# Nanobody variants against a YjcQ family protein

Our target was a YjcQ family protein from Bacillota.

Target sequence: MAKNDYYTVVYYVLSYLYECLKAGQKPKREILDLSTYPEKISDEYLIYIYKNLTNDKYLDGITFVSLPRLGIDKNLEYFKNYEDAVITPKGIEFLQENSLMRKAYDIVKDFKPW

Starting nanobody, numbered sequentially along the chain: QVQLVETGGGLVQPGGSLRLSCAASGFTFSDSVMGWARQVPGKGLEWVSYITDEGLTFYQDSVKGRFTISRDNAKSTVYLQMNSLKPEDTAVYYCATAEEVPSGGVGSPSWGQGTQVTVSS

Predicted structure:
Amino acid sequence: MAKNDYYTVVYYVLSYLYECLKAGQKPKREILDLSTYPEKISDEYLIYIYKNLTNDKYLDGITFVSLPRLGIDKNLEYFKNYEDAVITPKGIEFLQENSLMRKAYDIVKDFKPW
Amino acid sequence: QVQLVETGGGLVQPGGSLRLSCAASGFTFSDSVMGWARQVPGKGLEWVSYITDEGLTFYQDSVKGRFTISRDNAKSTVYLQMNSLKPEDTAVYYCATAEEVPSGGVGSPSWGQGTQVTVSS
């Protein structure tokens, strides 16, 4: 299981949001946008991950927005409201019960910045 | 009224650097997404870079790693630092405002007059 695998990044994001929730702290942008991540994550992959987390109802509170890219058919997408991001009870259950999350823990524990 | 005035264009050799500036007025600059587009000879307008009100930056693939967008909200100014310039970067560069829209929506940007950048031996 690699650092940039889907479920490794999912663990990183959800476990961070869970710690923020338990501590009563607002999430930091640099952690959620993966700028502190040890490998580069493309903007497209970042948005793919967050859209799936939202669609799967593991995460709530963010807003997806787009900007036109002149000369390119596809708009630029990103998300806002980092400090409003929150893990849902469904996300907590997934984080705690999924066997891939246990494997992702062993990878993430060595580089998480929180 | 929205006004955007670009400066800093000129003639430069390949591998050189230029810094473009855009002075903005007539709107709440600190709340706006700012960006750069360029008109390449024989082609349409293409986007170059965006910087959001929160400071998040985006770049076209062809300029990523060479160009840096920044903003100074106190001076209502956006900048484009262009390094390692190539002949294909030759264009009229326009400063722009952009509207963030819900996915699938349409924005209404405002444009400056442009500044010419020419990269040639």

Every structure and outcome here was computed, and no affinity was measured.

1. We began with F58L in CDR2, plus V101I and S103R in CDR3. Relative to the starting design, our reference, this variant was predicted to bind worse. Phe58 had rested against the target's Leu76 and Tyr78, Val101 had paired backbones with its Ser66, and Ser103 had hydrogen-bonded to its Glu77. The variant could not be placed reliably, leaving the cause open.

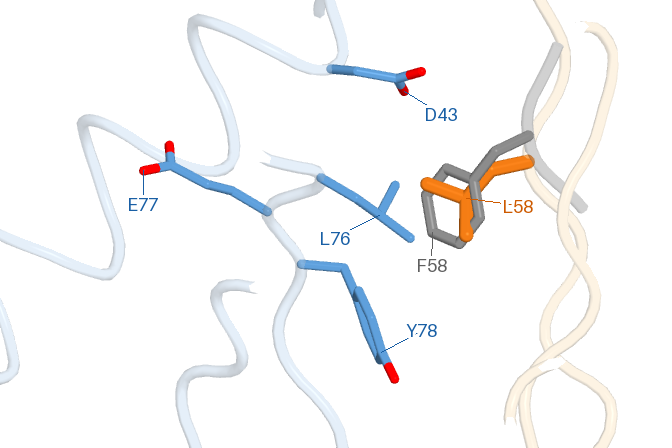
F58L near target Leu76 and Tyr78, with the old side chain gray, the new one orange and target residues blue. In every panel, a dashed line is a polar contact in that particular model; the text follows the consensus of the predictions, so the two can differ.

2. Next came D53Y and F58V, both in CDR2. All told, this variant was expected to bind more weakly than the reference. Asp53 had only grazed the target's Lys80. Valine may have been too short to cover the target's Leu76 and Tyr78 as Phe58 did, but no dependable complex emerged to show it.

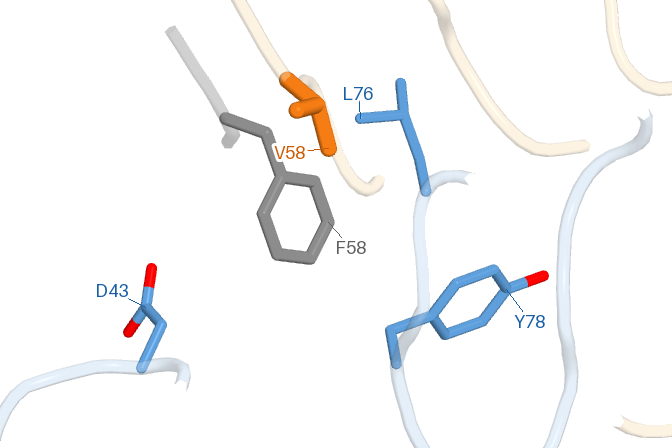
F58V near target Leu76 and Tyr78.

3. The third variant combined T52I in CDR2 with S103L in CDR3. It performed worse than the reference in the predictions. Thr52 had leaned on the target's Tyr78, and leucine could not repeat Ser103's hydrogen bond to the target's Glu77. The new binding geometry was uncertain, so neither swap could be singled out.

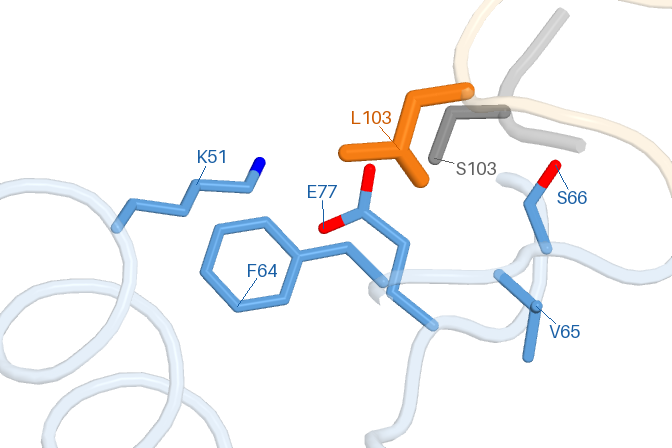
S103L near target Phe64, Ser66 and Glu77.

4. We then had E54D and L56Q in CDR2. Relative to the reference, the pair was predicted to bind better. Asp54 kept the backbone hydrogen bond that Glu54 had made to the target's Arg29. Whereas Leu56 had touched the target's Tyr78, Gln56 lay against Arg29 and hydrogen-bonded to the target's Phe79 backbone. An amide plausibly suited this polar spot, although the swaps were not separated. Val101 lost its backbone bond to the target's Ser66. This variant became the reference.

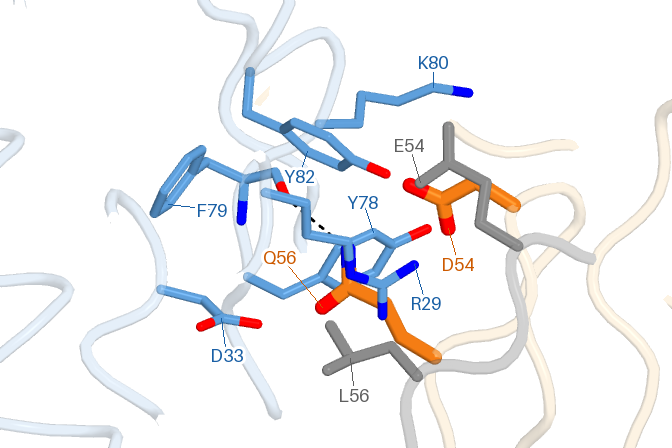
L56Q and E54D near target Arg29, Tyr78, Phe79 and Lys80.

5. Q56Y in CDR2 came with E100T in CDR3. All told, the variant was expected to bind much more weakly than the reference. It removed the amide that reached the target's Phe79 backbone, along with the acid that hydrogen-bonded to its Tyr78 and formed a salt bridge with its Lys80. What the replacements did was unclear, because the complex was not modelled with confidence.

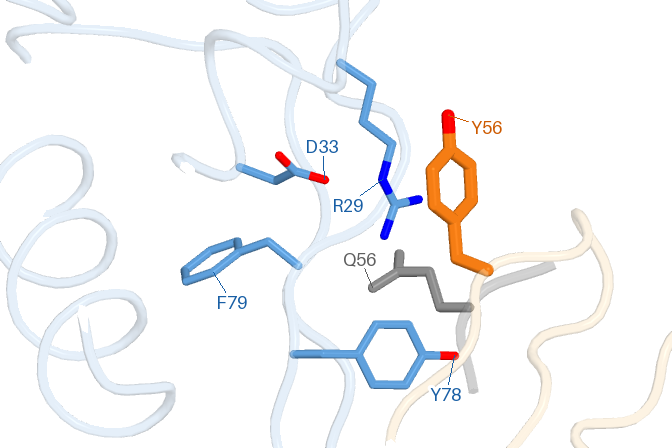
Q56Y near target Arg29, Tyr78 and Phe79.

6. This variant carried one swap per CDR: V33Y, Q56W and G107I. Its computed performance fell far below the reference. Val33 had sat against the target's Leu67 and Gln56 against its Arg29, while Gly107 had no lasting contact. All three residues grew, so crowding was possible, but there was no trustworthy structure to check.

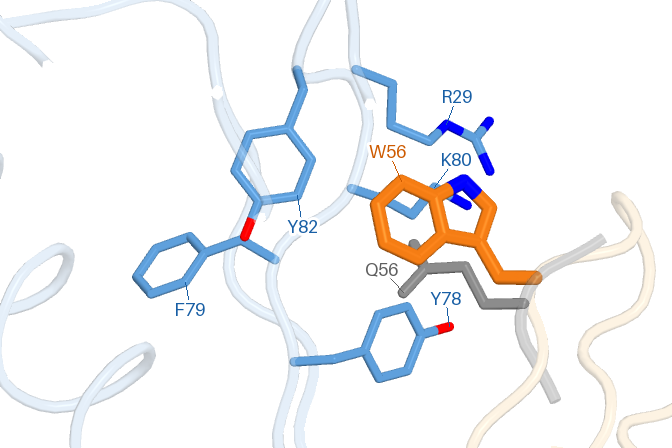
Q56W near target Arg29, Phe79 and Tyr82.

7. Back in CDR2, we had Y50Q and D54E. Relative to the reference, predicted binding was far worse. Tyr50 had covered the target's Leu67 and Pro68 and hydrogen-bonded to the Pro68 backbone. Gln50 instead touched the target's Leu70 and Leu76, and framework Leu45 lost its hold on Leu70. Glu54 traded the target's Arg29 for its Lys80 and Asn81 backbone. Since the starting design had accommodated Glu54, losing tyrosine's ring and hydroxyl seemed the likelier cause.

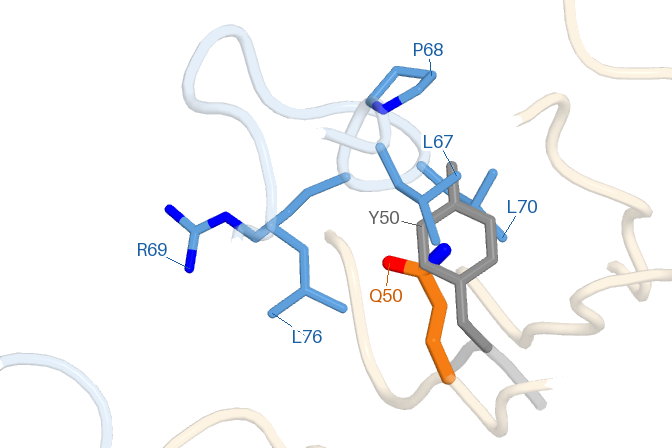
Y50Q near target Leu67, Pro68, Leu70 and Leu76.

8. Next were D53E in CDR2 and V101R in CDR3. All told, the variant was expected to bind about as well as the reference, which we kept. Asp53 by now formed a salt bridge with the target's Lys80; Glu53 preserved it and added a hydrogen bond to the target's Tyr78. Val101 had only brushed the target, and Arg101 found no regular partner. Elsewhere, Tyr50 shifted its contacts and framework Leu45 and Trp47 loosened their grip on the target's Leu70, so gains and losses may have cancelled.

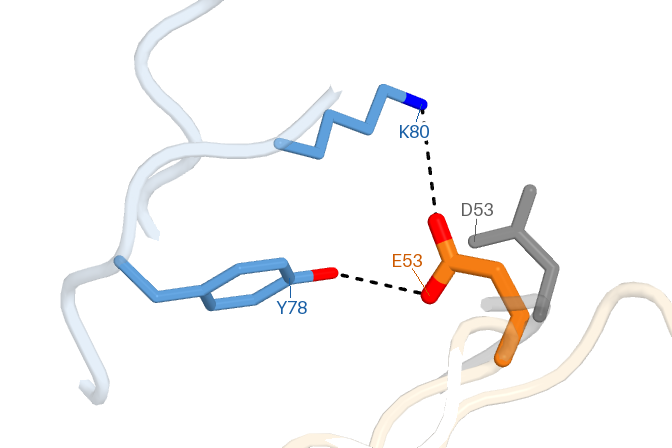
D53E near target Tyr78 and Lys80.

9. D54L and F58L put two leucines into CDR2. This variant performed far worse than the reference in the predictions. Asp54, whose backbone had bonded to the target's Arg29, lost a charge suited to that basic neighborhood, and position 58 lost its ring beside the target's Leu76 and Tyr78. Either could have mattered, as the variant's placement was unresolved.

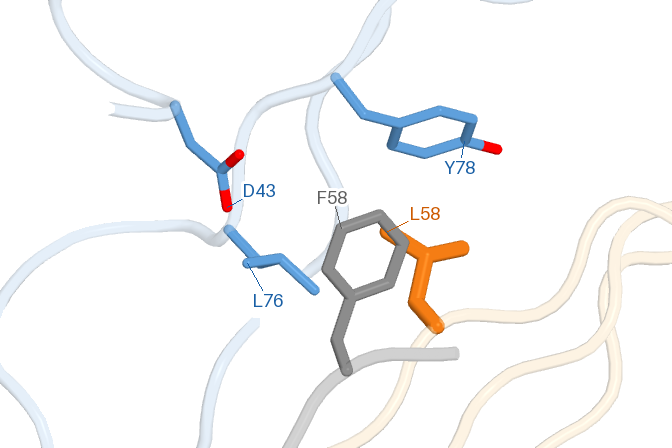
F58L near target Asp43, Leu76 and Tyr78.

10. G55Q and F58W enlarged two CDR2 residues. Relative to the reference, they were predicted to bind far worse. Gln55, like the glycine, only skimmed the target's Arg29. Trp58 kept the target's Leu76 and Tyr78 and also reached its Leu67. CDR3 gained contacts too, but framework Leu45 and Trp47 lost the target's Leu70 and Ile72, respectively. Perhaps the larger ring displaced the framework, or the CDR2 turn needed glycine's flexibility.

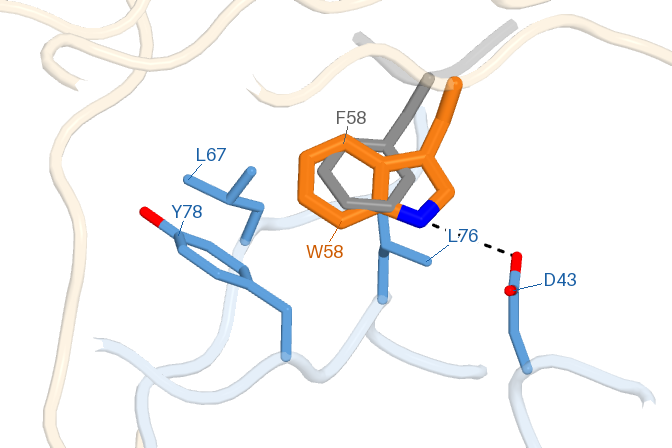
F58W near target Leu67, Leu76 and Tyr78.

11. We turned to CDR3 with S103P and P109I. All told, the variant was expected to bind more strongly than the reference. Pro103 stayed against the target's Phe64 but gave up serine's hydrogen bonds to that residue's backbone and to the target's Glu77. Pro109 had made no consistent contact, whereas Ile109 reached the target's Pro68 and Leu70. Val101 regained its backbone bond to the target's Ser66, and Glu100 met its Leu67. Added nonpolar contact and a better-positioned loop may have outweighed the lost bonds. This became the reference.

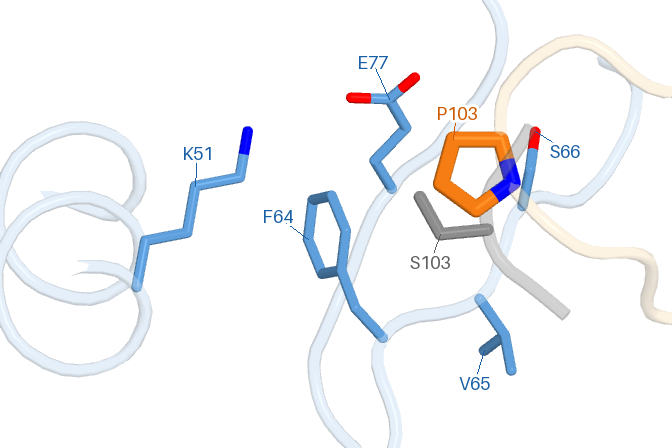
S103P near target Phe64, Ser66 and Glu77.

12. Staying in CDR3, we had E100A and V106P. The variant performed on par with the reference in the predictions and was not carried forward. Ala100 lost glutamate's contacts with the target's Val65 and Leu67, the hydrogen bond to its Tyr78 and the salt bridge to its Lys80. Neither residue at 106 engaged the target. The salt bridge thus looked dispensable, perhaps because Asp53 already paired with Lys80, which Asp54 now touched too.

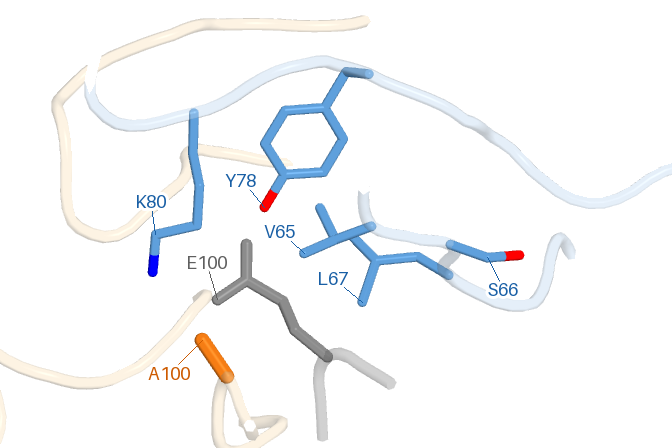
E100A near target Val65, Leu67, Tyr78 and Lys80.

13. Y50R and D53T followed in CDR2. Relative to the reference, predicted binding was far worse. Arginine replaced the ring covering the target's Leu67 and Pro68, and threonine removed a salt bridge to its Lys80. Extra positive charge might have been unwelcome near the target's Arg69 and Lys80, though the modelled arrangement was too uncertain to tell.

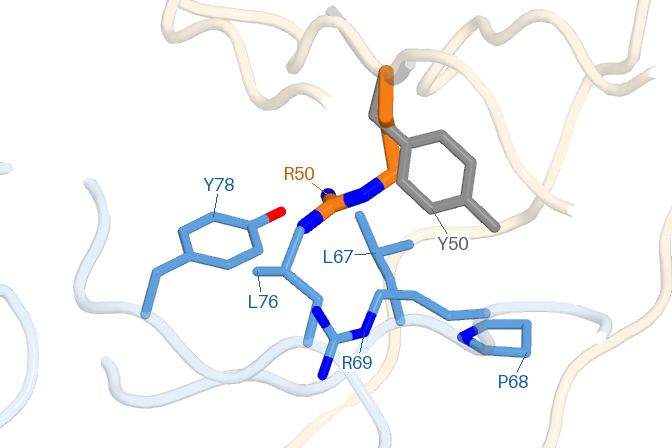
Y50R, overlaid on the earlier design's pose, near target Leu67, Pro68 and Arg69.

14. This CDR2 variant paired Y50W with F58L. All told, it was expected to bind much more weakly than the reference. Trp50 kept the target's Leu67 and the hydrogen bond to its Pro68 backbone, but no longer lay against Pro68. Leu58 still touched the target's Leu76 and Tyr78. Framework Trp47 moved from the target's Ile72 to Leu76, and Asp54 gained a salt bridge to the target's Arg29. These modest shifts did not readily explain so large a drop.

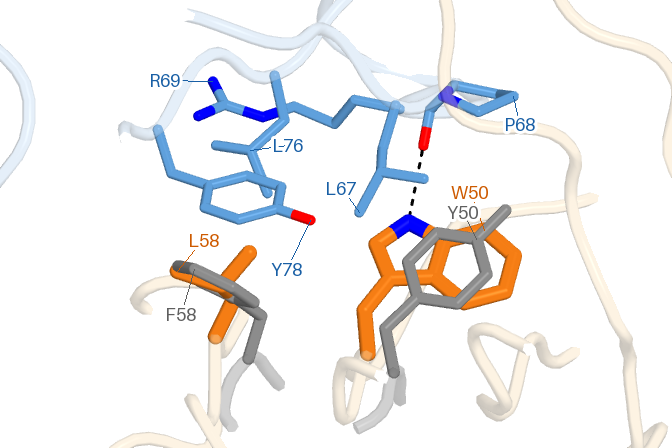
Y50W and F58L near target Leu67, Pro68, Leu76 and Tyr78.

15. Q56L in CDR2 came with P103A and I109L in CDR3. The variant's computed performance was worse than the reference's. Leu56 returned to the target's Tyr78, abandoning its Arg29 and Phe79 backbone. Ala103 retained the target's Phe64 and added a backbone bond to it, while Leu109 matched isoleucine's contacts. Even with new polar contacts from Asp54 and Gly105, losing glutamine's hydrogen bond or proline's rigidity may have cost more.

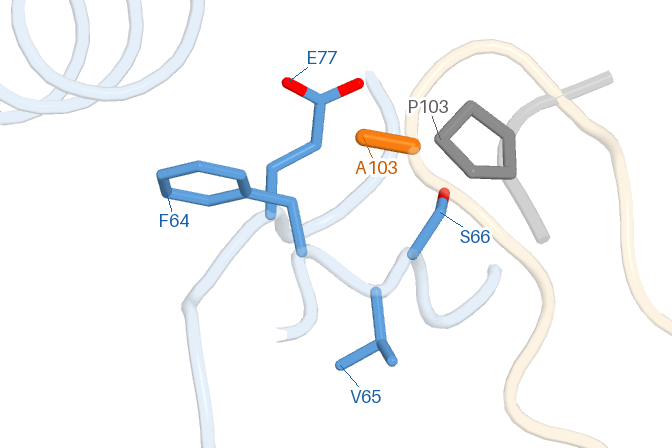
P103A near target Phe64, Val65 and Ser66.

16. S32Y in CDR1 joined E100A and G107N in CDR3. Relative to the reference, this variant was predicted to bind better. Neither Ser32 nor Tyr32 held a contact. Ala100 shed glutamate's bonds to the target's Tyr78 and Lys80, but this time stayed against its Val65 and Leu67. Gly107 had grazed the target's Pro68; Asn107 sat against it and hydrogen-bonded to the target's Ser66 backbone. Pro103 also reached Ser66, while Ile109 lost the target's Leu70. Asparagine was a plausible contributor, though never tested alone. These swaps were kept.

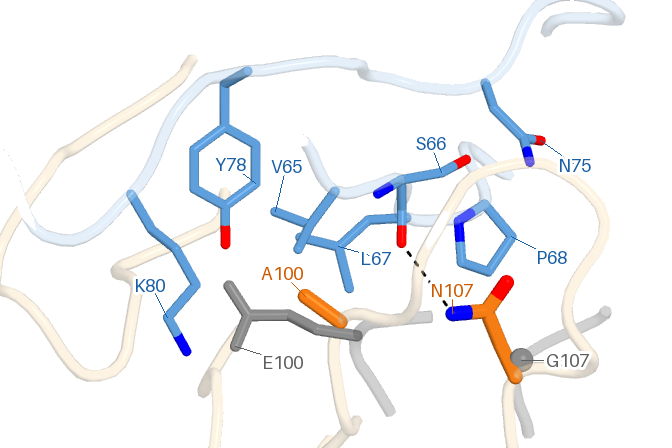
E100A and G107N near target Val65, Ser66, Leu67 and Pro68.

That last variant was the best overall, with a confidently modelled interface and far better predicted binding than the start. It carried S32Y, E54D, L56Q, E100A, S103P, G107N and P109I.

Final sequence: QVQLVETGGGLVQPGGSLRLSCAASGFTFSDYVMGWARQVPGKGLEWVSYITDDGQTFYQDSVKGRFTISRDNAKSTVYLQMNSLKPEDTAVYYCATAEAVPPGGVNSISWGQGTQVTVSS

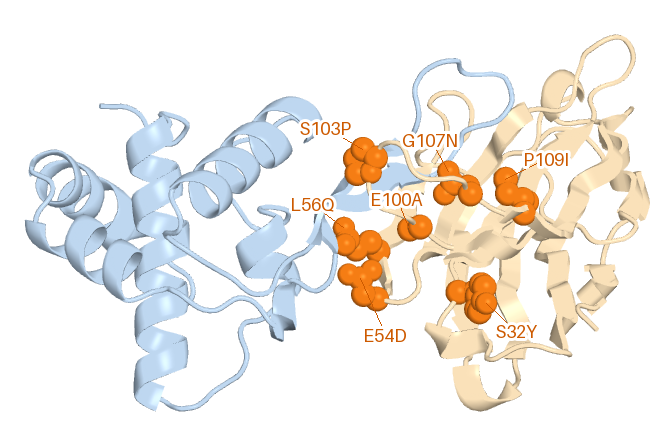
The final complex, with the target pale blue, the nanobody pale orange and side chains differing from the start as orange spheres.

So what did this target want? Swaps always came in groups, so these preferences are inferences. The predictions favored a nonpolar cradle of framework Leu45, Trp47 and Trp111 around the target's Leu70. Beside it, Val33 and Tyr50 covered the target's Leu67, and Tyr50 also bonded to its Pro68 backbone. Phe58 lay across the target's Leu76 and Tyr78, with Thr52 flanking Tyr78.

Toward the target's Arg29 and Lys80, the predictions favored acids at binder positions 53 and 54, glycine at 55, and glutamine at 56 to reach the target's Phe79 backbone. Along the target's stretch from Phe64 to Pro68, they favored compact Ala100 and Pro103, hydrogen bonds from Asn107 and the Val101 backbone, and nonpolar Ile109.

As for what to avoid, every variant that replaced Tyr50 or Phe58, removed the acid at 53 or 54, or put an aromatic ring at 56 was predicted to bind worse.